The target was a bacterial acyl-CoA thioester hydrolase, with this sequence: MTSDIRIEQFPWRAMDKIRYGDTDRQGHVNNAVFATFLETGRVEVLYNATPRLAEPDCAFVLARLMLDFRAEILWPGEVIIGTRVASVGRSSLTLAQAVFQDGRCMATAETVIVQVDAATRKSRPLSPGAVKWLTPSVETSSN

The starting design was a 71-residue minibinder: MLKSAKLYENEDGLILILDFLNKKGDEMRIIVIYDEDGTFTLKIFNYTKSKSSMKETKSFKKAIKIIKKLM

Every structure and binding outcome here was computed, and nothing was measured.

The first step changed the binder's I to L at position 15, T to A at 41, S to G at 50 and E to R at 56. In this variant, predicted recognition of the target was far poorer, and the starting design remained the current lead. No reliable complex emerged. The binder's T41 and E56 had both rested against target K132, with E56 forming a salt bridge. Putting arginine beside that lysine plausibly turned attraction into repulsion, although any of the four mutations could have contributed.

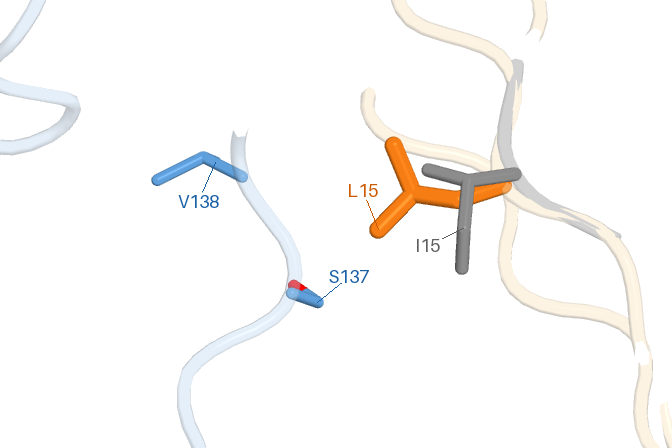
I to L at position 15, overlaid on the earlier pose, with the old side chain gray, the new one orange, and target S137 and V138 blue. Here and below, any dashes link polar atoms that lie close in one sampled model; the discussion ignores those that don't recur across predictions.

Step two was S to N at position 52, on the binder's fifth strand. The variant's modelled engagement with the target intensified, and it became the current lead. Serine had paired its backbone with target T50 and leaned against target W133. Asparagine kept both contacts and added hydrogen bonds to the target's E44 and N48 backbone. An amide reaches farther than a hydroxyl and can donate two hydrogen bonds, which probably suited these neighbouring acceptors.

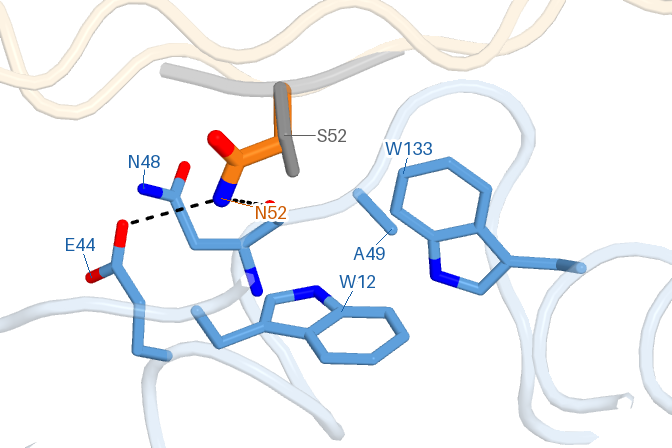
S to N at position 52, among target W12, E44, N48 and W133.

Step three combined Y to F at position 8, D to Q at 12, E to D at 36 and Y to H at 47. Seemingly, going by the prediction, affinity was higher than the current lead's, and all four were carried forward. On the first strand, F8 still lay against target V138 and E139, though without tyrosine's hydrogen bonds to their backbone. In the binder's loops, the longer Q12 hydrogen-bonded to target S137, while H47 kept a bond to the target's P11 backbone and added one to its R13. Position 36 stayed clear of the target. The new bonds may have outweighed the losses, which included binder E27's salt bridge to target R13.

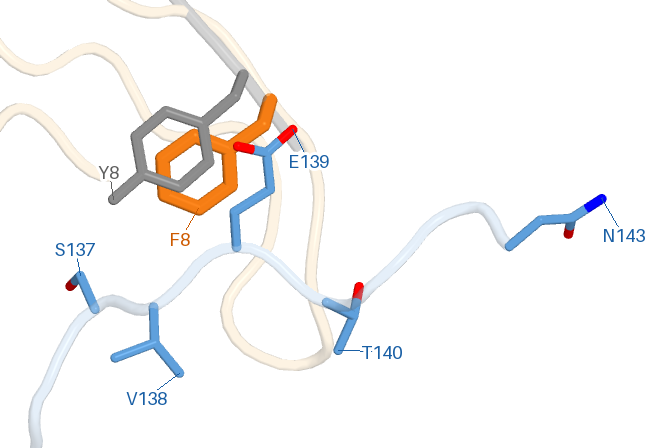
Y to F at position 8, beside target S137, V138, E139 and T140.

Step four brought I to V at position 15, D to E at 19, R to L at 29 and K to Q at 51. In summary, this was a predicted improvement, and the variant became the current lead. On the third strand, R29 had bonded to the backbone of target E8 but sat near the like charge of target R13. Leucine removed that charge and settled against target P11, a natural partner for a nonpolar side chain. The other three new residues only grazed the target, so position 29 was the likeliest explanation, though it was not changed alone.

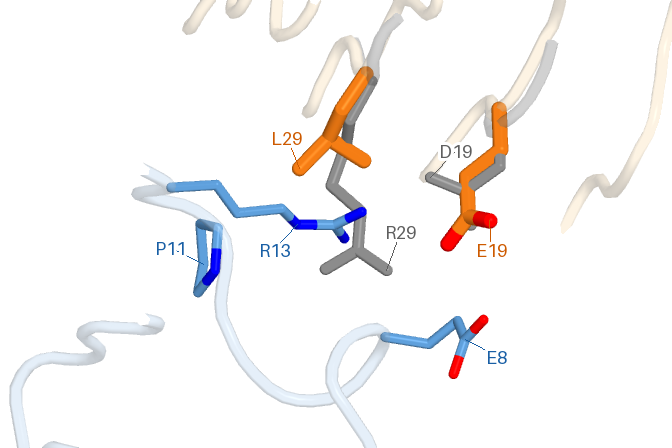
R to L at position 29 and D to E at 19, with target E8, P11 and R13.

Step five made F to G at position 8, E to Y at 11, I to T at 33 and N to A at 52. Once these were in the sequence, expected affinity was much lower, and the current lead stayed. Glycine left no ring to cover target V138 and E139, and alanine could not make asparagine's side-chain bonds to target E44 and N48. New contacts elsewhere, including a salt bridge from binder D35 to target K132, apparently did not compensate.

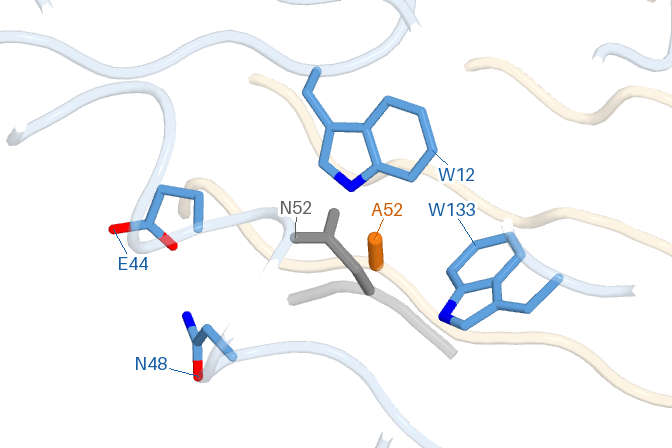
N to A at position 52, with target W12, E44, N48 and W133.

Step six tried F to H at position 8, L to Q at 29, S to N at 53 and M to V at 54. Computed recognition was far poorer, and the mutations were dropped. The binder could not be placed with confidence, leaving only the old contacts as clues. Its F8 and L29 had supplied nonpolar contacts, S53 had touched target T50, and M54 had lain against target K132 and W133. More polar or shorter replacements may have covered those surfaces less well.

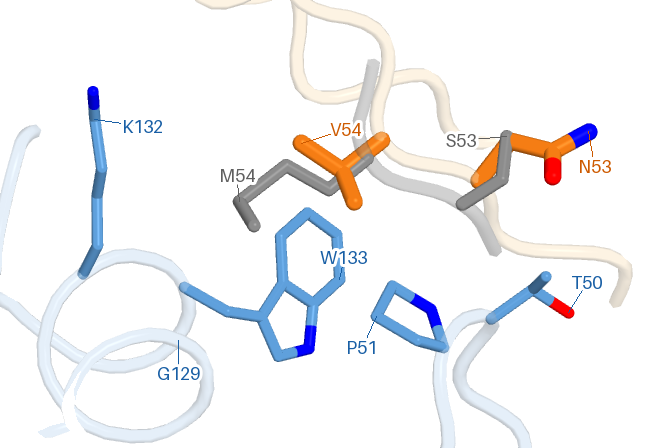
M to V at position 54 and S to N at 53, near target T50, K132 and W133.

Step seven introduced E to R at position 9, L to F at 29, I to L at 31 and N to Y at 52. Modelled engagement faded sharply, so the current lead held. Tyrosine still bonded to target E44 and now touched target W12, but the bond to the target's N48 backbone disappeared. The binder's S53 and M54 also lost their contacts with target T50, suggesting that the bulky ring disturbed the fifth strand.

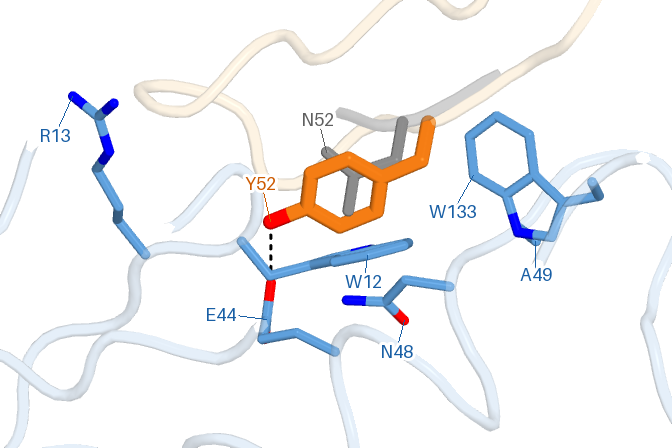
N to Y at position 52, among target W12, E44, N48 and W133.

Step eight changed Q to D at position 12, H to F at 47, S to G at 53 and M to F at 54. Predicted affinity seemed far below that of the current lead, which was kept. There was no trustworthy arrangement to inspect. All four original residues had touched the target, so the cause could have been losing the bond to target S137, loosening the strand with glycine, or fitting rigid, nonpolar rings at positions 47 and 54.

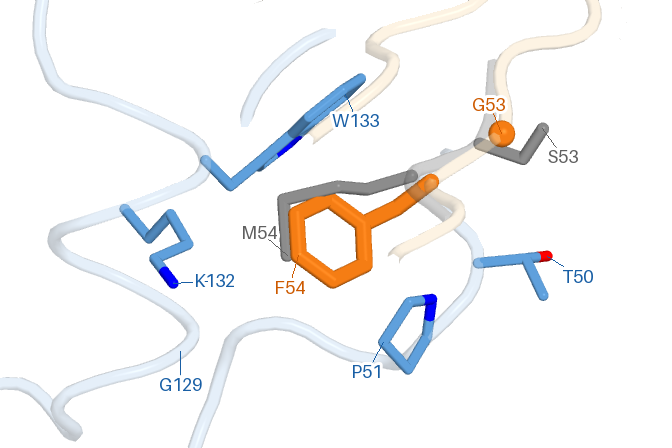
M to F at position 54 and S to G at 53, overlaid on the earlier pose near target T50, K132 and W133.

Step nine was M to R at position 54 alone. It amounted to a large predicted setback and was not retained. Methionine had paired its backbone with target T50 and laid its flexible, nonpolar side chain against target K132 and W133. With arginine, no dependable complex was found. A positive charge probably suited that lysine and ring poorly, and the earlier valine and phenylalanine variants hinted that shape mattered too.

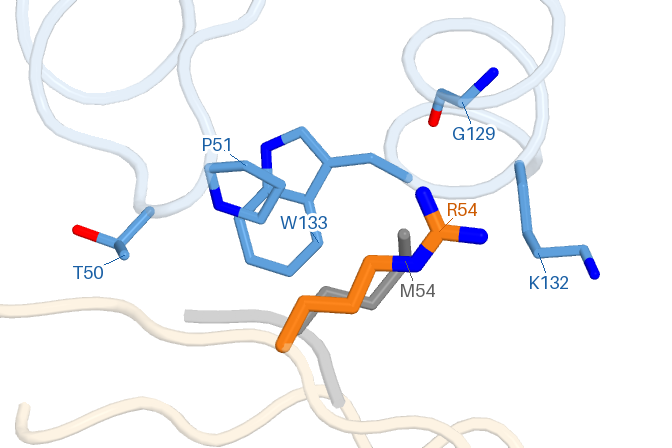
M to R at position 54, overlaid on the earlier pose beside target T50, K132 and W133.

Step ten combined K to E at position 43, Q to M at 51, N to T at 52 and E to Q at 56. With these in place, expected affinity was far lower, and the current lead stood. The binder's placement became uncertain. On its fourth strand, K43 had donated hydrogen bonds to the backbone of target K132, W133 and T135, which a charged glutamate cannot do. The amide at 52 and the charge facing target K132 went too, so the blame could not be divided.

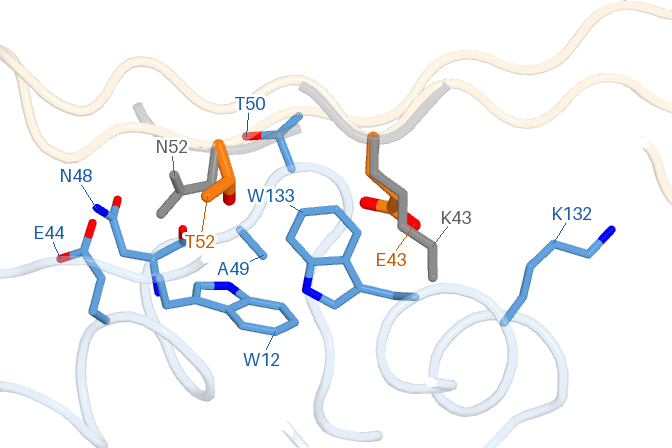
N to T at position 52 and K to E at 43, overlaid on the earlier pose with target E44, N48, K132 and W133.

Step eleven was N to L at position 52. Predicted recognition was much poorer in this variant, and asparagine stayed. Leucine, similar in size, preserved the backbone pairing with target T50 and nestled against target E44, N48 and W133, but its side chain made no hydrogen bonds. Filling the space was apparently not enough at this polar site.

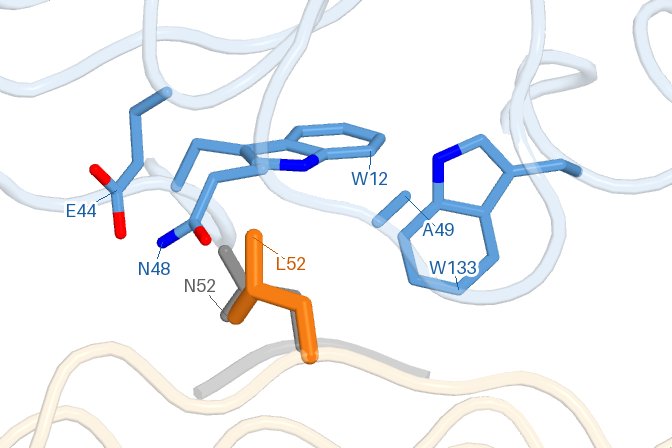
N to L at position 52, with target W12, E44, N48 and W133.

Step twelve paired E to M at position 19 with F to E at 45. Computed engagement fell away steeply, leaving the current lead in place. No convincing complex was obtained. The binder's E19 had only brushed target E8, whereas its F45, on the fourth strand, had sat against target P11, W12 and W133. Placing a carboxylate among those rings was the more probable cause.

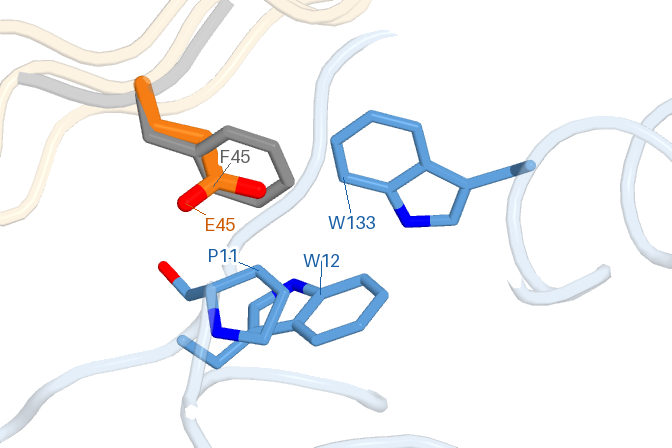
F to E at position 45, overlaid on the earlier pose with target P11, W12 and W133.

Step thirteen made F to K at position 8, V to L at 15, E to V at 19 and K to P at 43. Compared with the current lead, modelled affinity appeared far lower, and none was kept. The new lysine bonded to the backbone of target E139 but gave up the ring's packing. Proline touched target P136 but lost all of binder K43's hydrogen bonds to the target backbone, and it may also have distorted the strand.

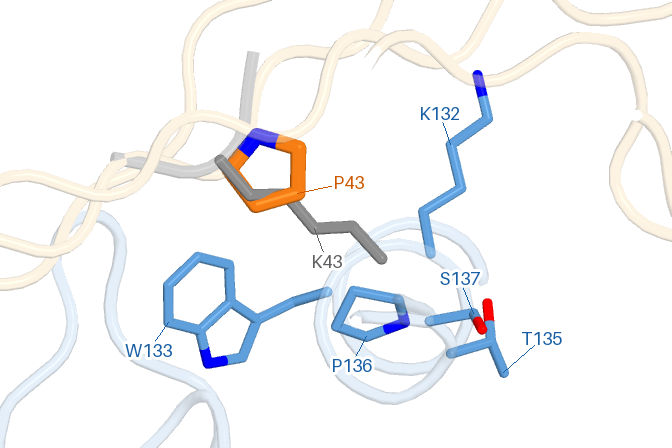
K to P at position 43, beside target K132, W133, T135 and P136.

Step fourteen tried S to H at position 50 and N to S at 52. The verdict was a predicted setback, and the current lead remained. Histidine reached the target's R13 backbone, A14 and E44, while serine surrendered asparagine's bonds to target E44 and N48. Bonding to E44 from position 50 apparently could not make up for reversing step two.

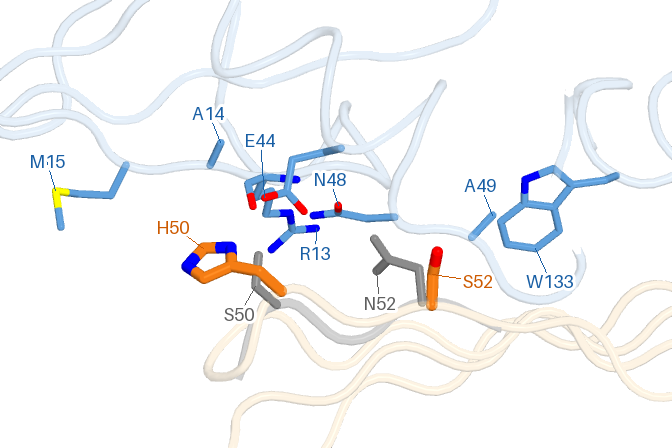
N to S at position 52 and S to H at 50, with target R13, A14, E44 and N48.

Step fifteen changed E to A at position 11 and S to A at 50. Once both were present, expected affinity was lower, and neither was adopted. The binder's loop residue E11 had merely skimmed target T140, and alanine at 50 kept the backbone bond to target N48. The contacts did not explain this result.

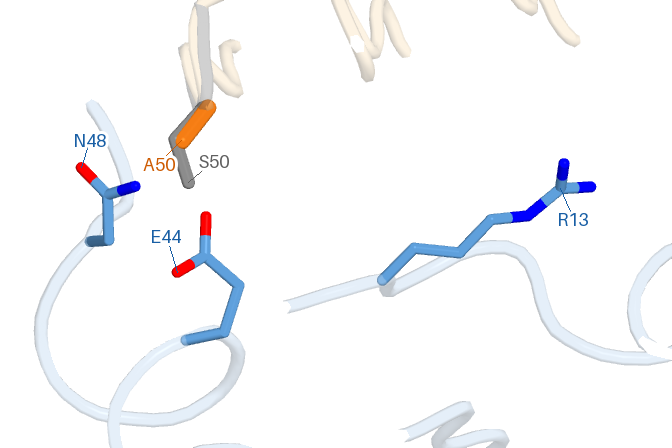
S to A at position 50, near target R13, E44 and N48.

Step sixteen paired E to N at position 19 with F to W at 45. Predicted recognition was better, and this variant became the current lead. Tryptophan met the same target residues as phenylalanine, P11, W12 and W133, and its larger ring may have covered them more fully. Binder N19 made no lasting contact, while binder Q12 gained a bond to the backbone of target P136. Neither mutation was tested alone.

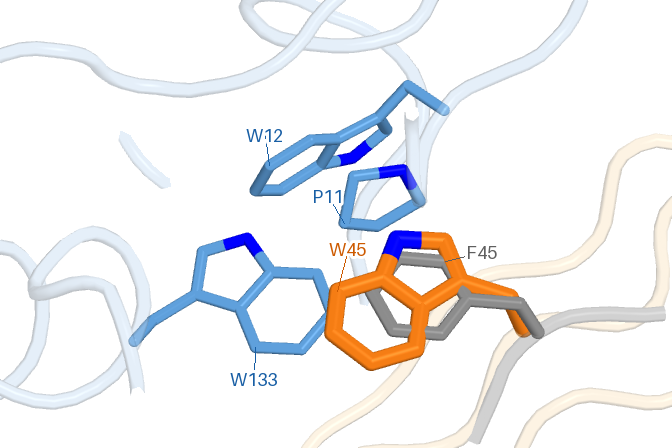
F to W at position 45, against target P11, W12 and W133.

That design carried the mutations from steps two, three, four and sixteen. It was the best overall, predicted to be far better than the start, with a confidently modelled interface.

Its sequence was: MLKSAKLFENEQGLVLILNFLNKKGDEMLIIVIYDDDGTFTLKIWNHTKSQNSMKETKSFKKAIKIIKKLM

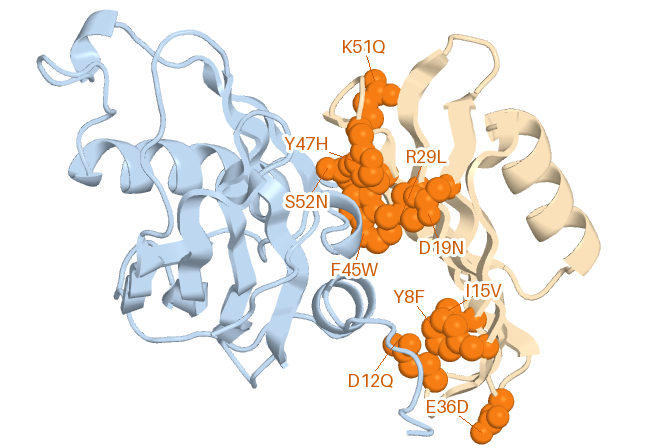
The whole final complex, with the target pale blue, the binder pale orange, and side chains that differ from the start as orange spheres.

So what did this target want from a binder? The predictions favored an interface built around target W133, with a large aromatic at binder position 45, a flexible, nonpolar methionine at 54, and a lysine at 43 donating hydrogen bonds to the target backbone. They favored a fifth strand paired with target T50, with asparagine at 52 reaching both target E44 and the N48 backbone. Single mutations supported the choices at 52 and 54, while the rest relied on contacts and combined changes.

Around that centre, the favored binder had an aromatic at 8 against target V138 and E139, glutamine at 12 bonding to target S137, leucine at 29 and histidine at 47 by target P11, and glutamate at 56 facing target K132. The predictions argued against charge at 45 or 54, positive residues beside target R13 or K132, glutamate or proline at 43, removing the ring at 8, and giving up the amide at 52.